Design review of a minibinder against a zinc uptake regulation protein

The starting design is a 77-residue minibinder that lays two helices and a loop against the zinc uptake regulation protein of Alphaproteobacteria. All structures and binding outcomes here are a computer model's predictions, and none has been measured.

Target sequence: MRSIKFETLLNYCVKSQKSLTPTRLMVYRTLDKNNKPISAYDIRNDINLHNKKDINISTIYRVLEFWIKLGLVHKISSLNKFLLCLEPKEKHIHMLNFCTKCEKVIETCNKVMGLNFTKVSLKLKFSVNTEKSIEIPVLCSDCK

Starting design: NDEEYEELMERLFERFENIDISNLSPKSRDKLKKLKVKFLKLFMEILENNKKFNPETREEFQEMMEEFREFKIEVYN

Backbone model:
Amino acid sequence: MRSIKFETLLNYCVKSQKSLTPTRLMVYRTLDKNNKPISAYDIRNDINLHNKKDINISTIYRVLEFWIKLGLVHKISSLNKFLLCLEPKEKHIHMLNFCTKCEKVIETCNKVMGLNFTKVSLKLKFSVNTEKSIEIPVLCSDCK
Amino acid sequence: NDEEYEELMERLFERFENIDISNLSPKSRDKLKKLKVKFLKLFMEILENNKKFNPETREEFQEMMEEFREFKIEVYN
């Protein structure tokens, strides 16, 4: 159980001048109880089934965008699926190593992988978009 | 029971959000904000406990409801 405490979630929202809502908490909780990436449709279905709701998919995407902007959720674009960020306070570029067979994810950063974008960015006059993650397809040890 | 509790909490949150704060004193606005935080904390605890409530959560809910009752008396007198 590596769920973030309520006070920690509240602190992220206060720092960004944003509000928590029950729907934002329900989406967060659905992500927290899953150890693999999950689609927006499966998030909606889980919430609607377990809370007797009729939340539409557009609401789920708006809530996911809210959490992504706070740096607490990652989107894996190649899977069109979402998961909680394990190291939300890191100022590094997040790297998502996902198993193509079972979709297990190992989150790393550019420093652990030996990639230094700061010097190159200054030299080439571009900025790294830290709101995005680098996706790396892998085979985990259980799927080799 | 637990389903009725969730439905009640959703209705309570809607009531908090529908309170017109434009005419509230700074003290009353702060009190309402603290009530909303207590509500969201209880809601998350219920979600974390797989929607089971325990005696401690029930006591916290009753305390929050009394604070809200006192807030309404203060604002609408």
């Amino acid at each position: 159980m590596r769920s973030i405490k309520f006070e920690t979630l509240l602190n992220y929202c206060v720092k960004s001048q944003k509000s928590l809502t029950p729907t934002r908490l329900m989406v967060y909780r659905t992500l927290d109880k899953n150890n693999k990436p999950i689609s927006a449709y499966d998030i909606r279905n889980d919430i609607n089934l377990h809370n007797k709701k009729d939340i539409n998919i557009s609401t789920i995407y708006r809530v996911l965008e809210f959490w992504i902007k706070l740096g607490l959720v990652h989107k894996i674009s190649s899977l069109n699926k979402f998961l909680l960020c394990l190291e939300p306070k890191e100022k590094h570029i997040h790297m998502l190593n996902f198993c193509t067979k079972c979709e297990k994810v190992i989150e790393t950063c550019n420093k652990v992988m030996g990639l230094n974008f700061t010097k190159v960015s200054l030299k080439l006059k571009f900025s790294v978009n830290t709101e995005k993650s680098i996706e790396i397809p892998v085979l985990c040890s259980d799927c080799k | 029971n637990d389903e009725e509790y969730e439905e009640l909490m959703e209705r309570l949150f809607e009531r908090f959000e529908n309170i017109d704060i434009s005419n509230l004193s700074p003290k009353s606005r702060d009190k309402l904000k603290k009530l909303k935080v207590k509500f969201l904390k209880l809601f998350m605890e219920i979600l974390e406990n797989n929607k089971k409530f325990n005696p401690e959560t029930r006591e916290e809910f009753q305390e929050m409801m009394e604070e809200f009752r006192e807030f309404k008396i203060e604002v609408y007198n």

The binder's second helix supplies a nonpolar face, V37, L40, F43, M44 and L47, which covers a target patch including F6, L10, P22, L25 and M26. From the first helix, binder F13 rests on target P22. Binder E3, E10 and K41 form salt bridges with target K52, K53 and E7, respectively, and K51 in the binder's loop hydrogen-bonds to the backbone of target H50. Each candidate is made from, and compared with, the best design so far, called the parent.

The first candidate carries K51Q, and predicted binding is unchanged. Glutamine in the loop makes the same hydrogen bond to the backbone of target H50 as lysine, so that contact does not appear to need a positive charge. Binder E6 gains a hydrogen bond to target N51. The starting design remains the parent.

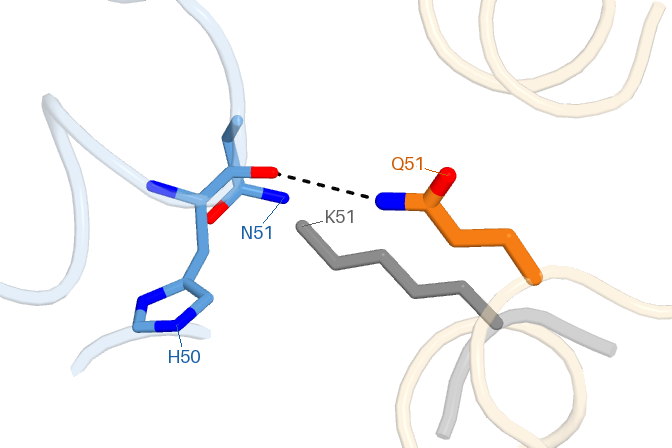
K51Q beside target H50 and N51, with the old side chain in gray, the new one in orange and target residues in blue. Here and below, any dashes link polar atoms that lie close in one sampled model; some don't hold up in repeat predictions, and the text doesn't count them.

With K41R and K51N together, predicted binding is much stronger. On the second helix, arginine still lies against target F6, but it loses the salt bridge to target E7 and sits near the like-charged target R2. The loop asparagine keeps the bond to target H50. These contacts do not explain the gain, and neither change can be credited alone. This candidate becomes the parent.

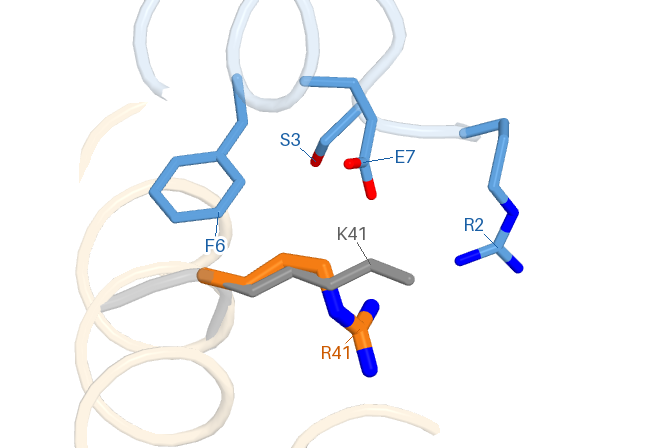
K41R with target R2, S3, F6 and E7.

A candidate combining L40A and E48D on the second helix ranks far lower. In the parent, binder L40 nestles among target F6, L20, T21, P22 and L25, while binder E48 leans on target R29. The candidate cannot be placed reliably on the target. Alanine would leave much of the leucine's space empty, a plausible cause, though this pair does not separate the two changes.

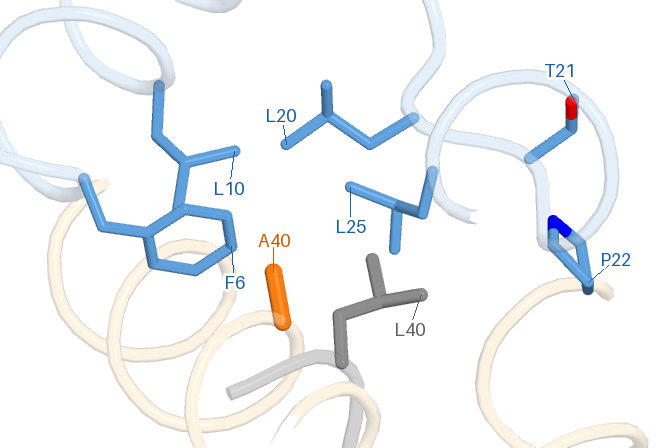
L40A among target F6, L10, L20, T21, P22 and L25.

Pairing E3A with R41Y greatly reduces predicted binding. Alanine on the first helix sits against target K52, which the glutamate only grazed. Tyrosine keeps the contact with target F6 and also meets target M1 and R2, hydrogen-bonding to their backbone. The added contacts give no clear reason for the loss.

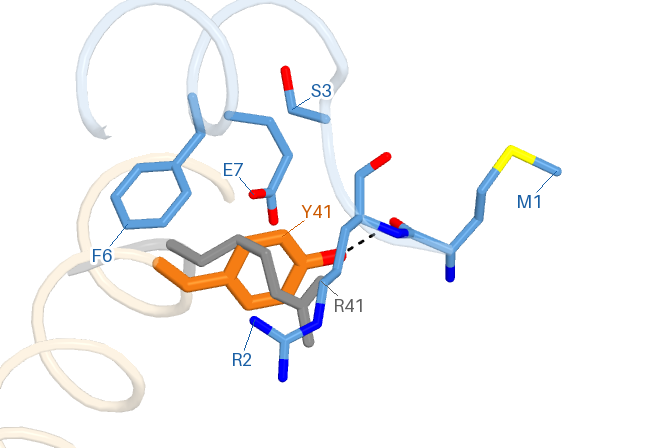
R41Y with target M1, R2, S3, F6 and E7.

F43M makes predicted binding much weaker. The parent's phenylalanine reaches from the second helix to target P22, L25 and M26, and with methionine no dependable bound arrangement emerges. Both residues are nonpolar, so this patch probably favors the broad, rigid ring over a flexible chain.

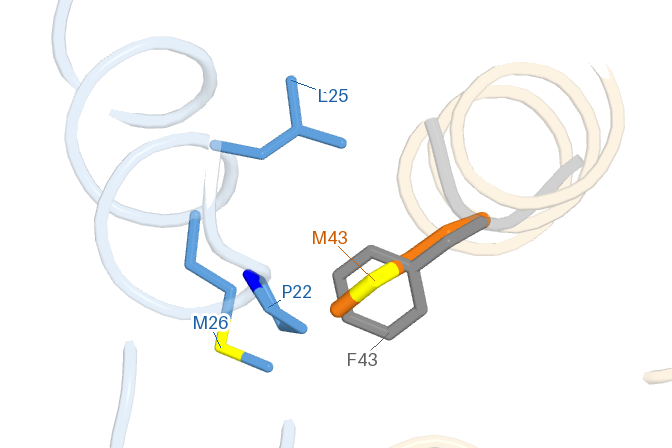
F43M facing target P22, L25 and M26.

Taken alone, R41Y ranks far below the parent. Arginine lay on target F6 near target R2, whereas the tyrosine candidate has no reliable placement. This change is therefore enough to cause a large loss without E3A. A bulky ring may fit this site less well than a long, flexible side chain.

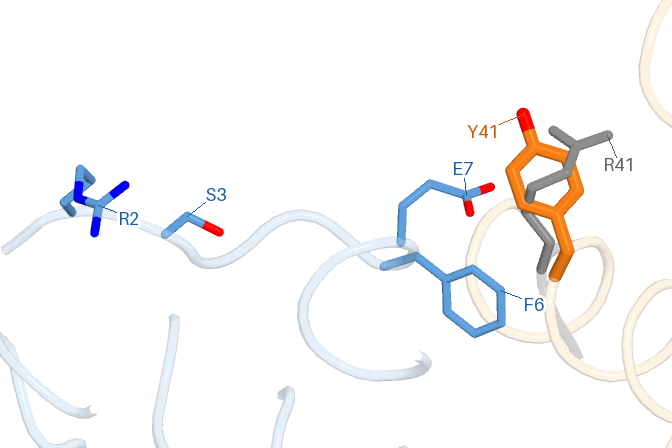
R41Y beside target R2, S3, F6 and E7.

The next candidate has E10F and V37S, and its predicted binding is sharply reduced. Binder E10 had paired with target K53, and binder V37 had touched target F6. The binder now sits differently, with the phenylalanine against target C13, V14, K18 and S19 and the serine making no lasting contact. An exposed ring may favor another patch, or serine may loosen the original one.

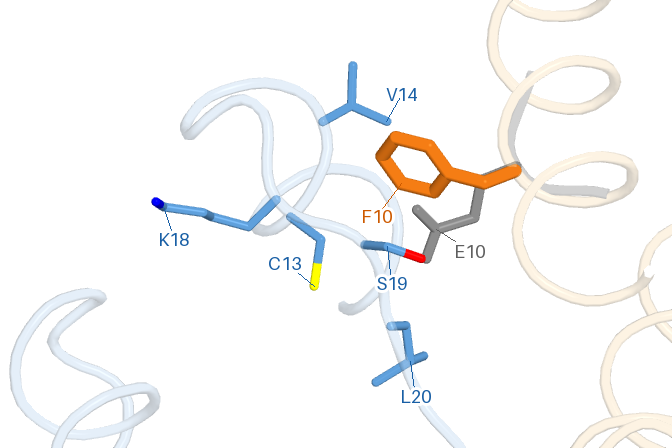
E10F with target C13, V14, K18, S19 and L20, the old binder laid onto the new pose.

With M44D, predicted binding is improved. Methionine on the second helix lay against target F6, L25 and Y28. Aspartate still touches the first two, and adds salt bridges to target R2 and R29 and a backbone hydrogen bond to R2. Pairing with the arginines plausibly outweighs the packing lost here and elsewhere, as binder V37 leaves target F6 and binder L40 and F43 leave target L25. Binder E6, E10 and E48 also gain contacts with target N51, K53 and R2, respectively. M44D joins K41R and K51N in the parent.

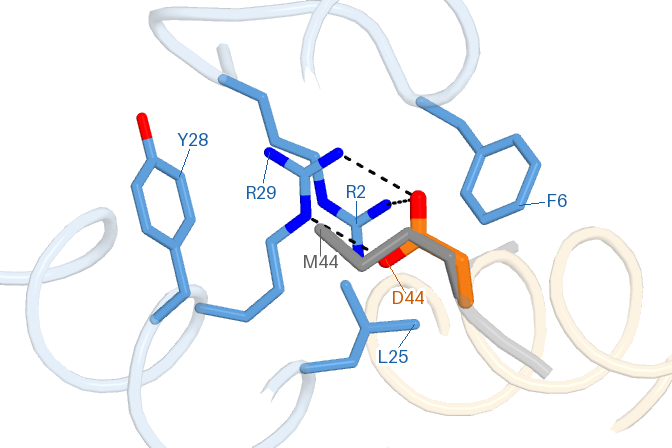
M44D among target R2, F6, L25, Y28 and R29.

E17D leaves predicted binding about where it was. Neither acid holds a steady contact with the target from this first-helix position, which fits the lack of response to a shorter side chain. The parent keeps E17.

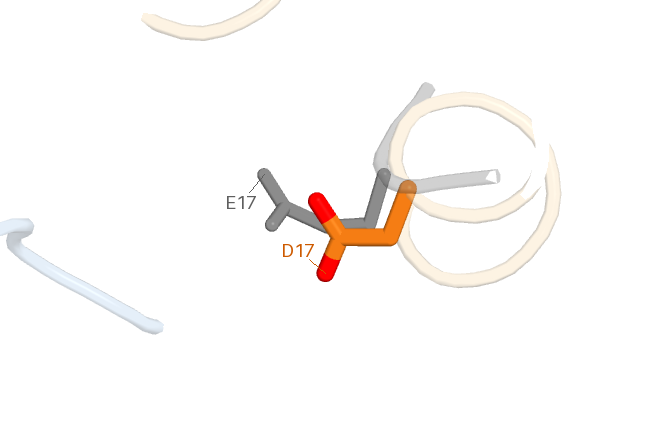
E17D, with no target residue close enough to be drawn.

On its own, E48D ranks level with the parent and is not kept. Aspartate, like glutamate, lies against target R2 and forms a salt bridge with it, so either length seems to serve. This points to L40A as the likelier cause of the earlier paired loss, although the parent has changed since then.

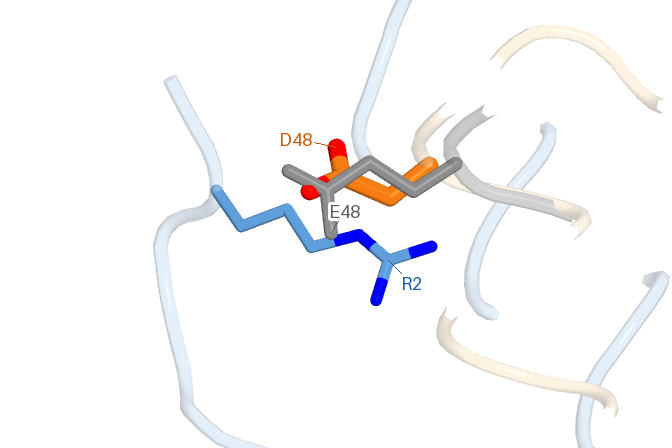
E48D next to target R2.

For L40E, predicted binding is far weaker. Leucine was surrounded by target F6, L20, T21 and P22, and the glutamate candidate finds no convincing position on the target. Burying a charge in this largely nonpolar site would strip it of water without offering an opposite charge, the likely reason for the loss.

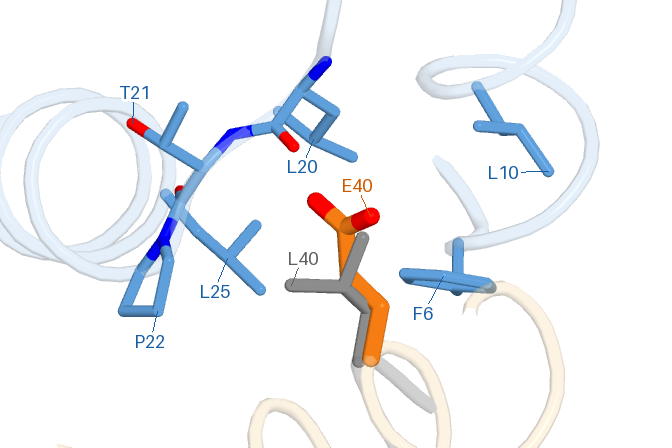
L40E laid onto the earlier design's pose, with target F6, L10, L20, T21, P22 and L25.

Predicted binding is unchanged by E6Y on the first helix. Tyrosine rests against target N51 in place of the glutamate's hydrogen bond. Elsewhere, binder L40 regains target L25, binder D44 and E48 lose their salt bridges to target R2, and E48 moves against target R29, near the like-charged target D32. The gains and losses may cancel, and the parent stays as it is.

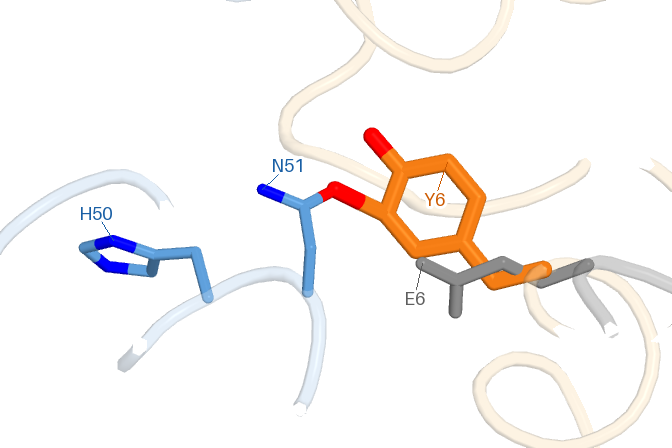
E6Y near target H50 and N51.

The candidate with L32F ranks higher. Neither leucine nor phenylalanine at this second-helix position keeps contact with the target, so the effect is presumably indirect, perhaps through the way the binder's helices settle together. Binder F13 gains target T23 and M26. Binder E6 gives up its bond to target N51 and takes over the salt bridge to target K52 from binder E3, while binder E10 draws back from target K53. L32F is carried forward in the new parent.

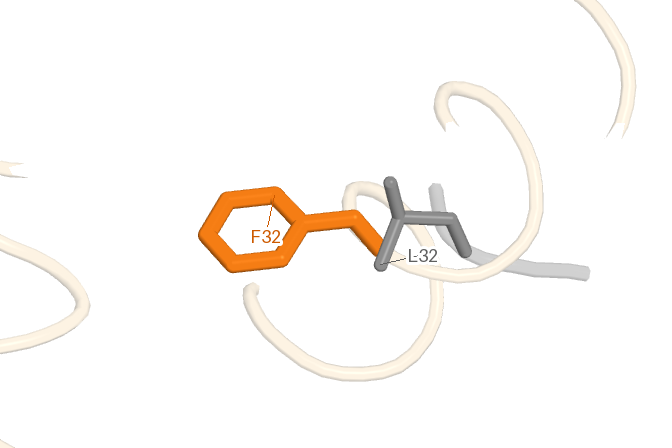
L32F, with no target residue near enough to be shown.

E10Q reduces predicted binding greatly. The parent's glutamate only brushes target K53, yet with glutamine the binder takes a different position, where the new residue touches target V14 and hydrogen-bonds to the backbone of target K18. The slight original contact does not explain so large a loss. Since both candidates that remove this acid sit differently, its charge may help orient the binder.

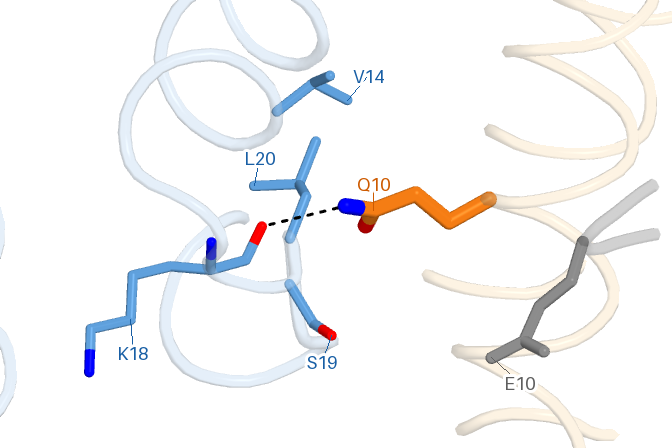
E10Q with target V14, K18, S19 and L20, the old binder laid onto the new pose.

When L40F and L47S are combined on the second helix, predicted binding is much weaker. In the parent, binder L40 fits against target F6, L20, P22 and L25, and binder L47 lies along target R29. The candidate's placement is too uncertain to read. Phenylalanine may crowd its site and serine may give up useful packing, but their shares are unknown.

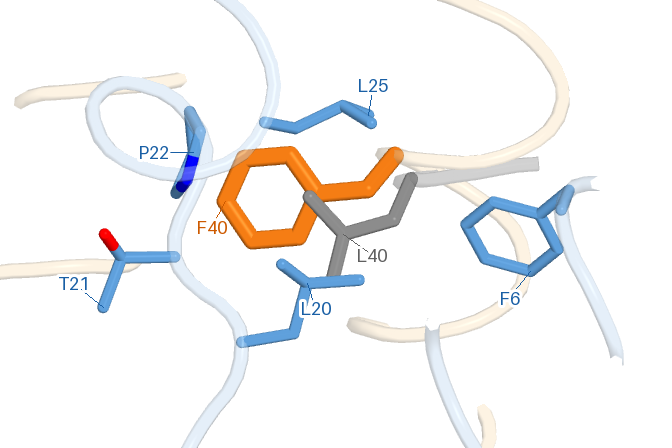
L40F laid onto the earlier design's pose, with target F6, L20, T21, P22 and L25.

D44F together with N51V ranks far lower. Phenylalanine still touches target F6 and L25 but lacks the aspartate's bonds to target R2 and R29. Valine in the loop loses the hydrogen bonds to target H50 and N51. Binder L40 picks up target T21, and binder F13 leaves target T23. Both changes remove polar contacts, and either could account for the drop.

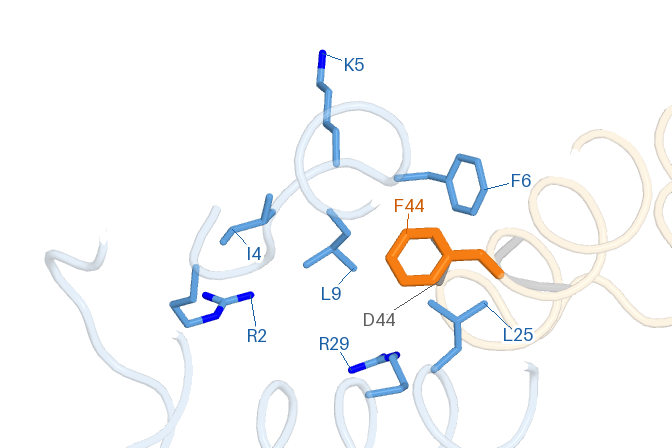
D44F among target R2, I4, K5, F6, L9, L25 and R29.

With E6M, predicted binding is weaker. The salt bridge from binder E6 to target K52 gives way to a glancing contact with target N51. Binder E3 pairs with K52 instead, while binder F13 trades target T23, M26 and K53 for T21. Tyrosine was tolerated here in an earlier parent where E6 had no salt bridge, so the cost may reflect that newer role or the shift at F13.

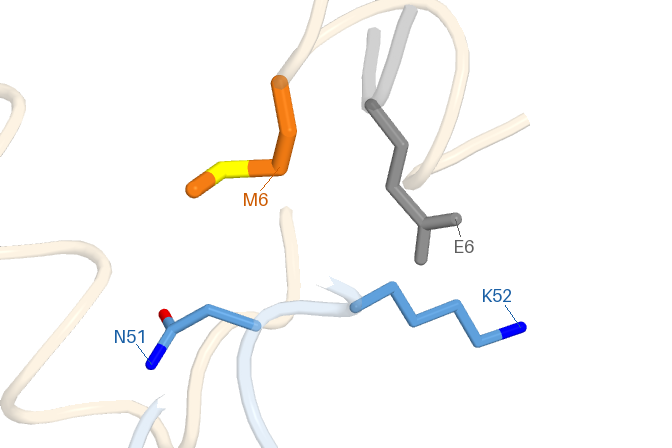
E6M beside target N51 and K52.

D44R leaves predicted binding greatly reduced. Aspartate had bridged target R2 and R29, and the arginine candidate yields no trustworthy complex. A positive side chain between those arginines would be expected to repel them, consistent with the gain from placing an acid here.

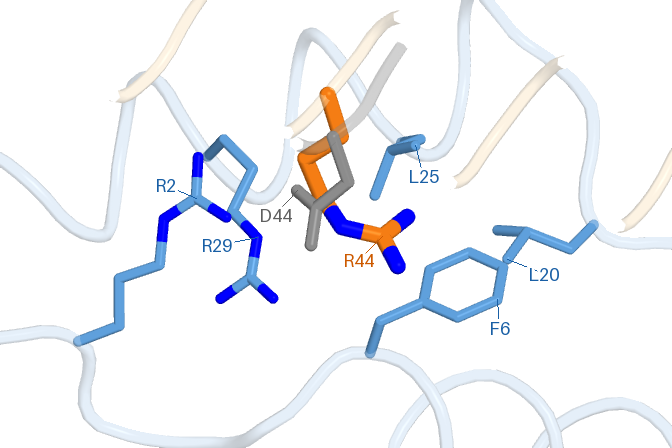
D44R laid onto the earlier design's pose, with target R2, F6, L20, L25 and R29.

A candidate carrying F16N and N51V ranks far below the parent. Binder F16 had reached from the first helix to target P22, and binder N51 had hydrogen-bonded to target H50 and N51. No reliable placement remains. Lost ring packing and lost hydrogen bonds may both contribute, as neither change is tested alone.

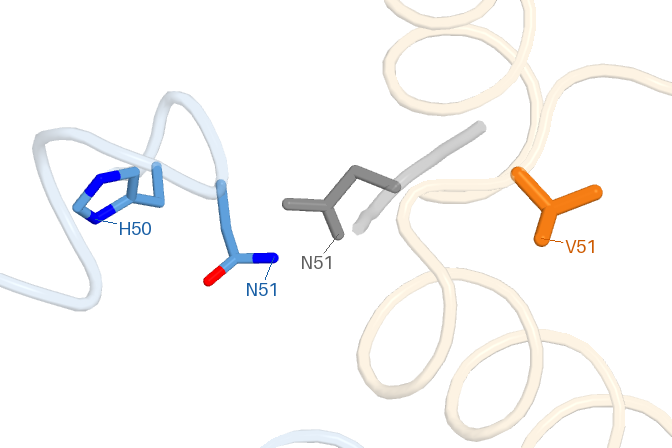
Binder N51V laid onto the earlier design's pose, with target H50 and N51.

The best design overall is the L32F candidate, which also carries K41R, M44D and K51N. Its predicted binding is much stronger than that of the starting design, and its interface is modelled with confidence.

Final design: NDEEYEELMERLFERFENIDISNLSPKSRDKFKKLKVKFLRLFDEILENNNKFNPETREEFQEMMEEFREFKIEVYN

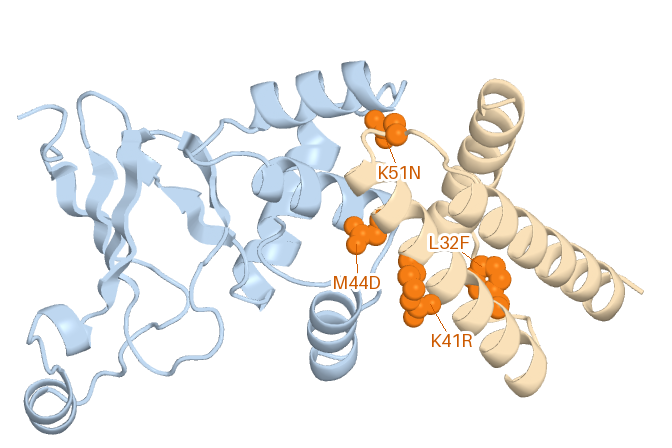
The whole final complex, with the target in pale blue, the binder in pale orange and the side chains that differ from the start as orange spheres.

The predictions favor a closely fitted nonpolar center over target F6, L20, P22, L25 and M26. Binder position 40 does best with leucine: glutamate ranks far lower, as do the paired changes containing alanine or phenylalanine. Position 43 prefers phenylalanine to methionine. In the final model, binder F13, F16, F39 and F43 gather around target P22, and binder E17 hydrogen-bonds to target T23, although E17D made no difference in an earlier parent.

Around that center, the predictions favor matching the target's positive charges. Aspartate at binder position 44, facing target R2 and R29, is the best residue tried there, and position 48 accepts either acid. Glutamates at binder positions 6 and 10, near target K52 and K53, are worth keeping. Binder R41 and N51 are favored as a pair, with R41 ending up on target F6 and bridged to target E7, and N51 hydrogen-bonded to target H50 and N51. Phenylalanine at binder position 32 improves predicted binding without a steady target contact.

The predictions argue against a negative charge at binder position 40, a positive charge at 44, tyrosine at 41 and removal of the acid at 10. Asparagine at 16, serine at 37 or 47, phenylalanine at 44 and valine at 51 also call for caution, though each appears only alongside another change.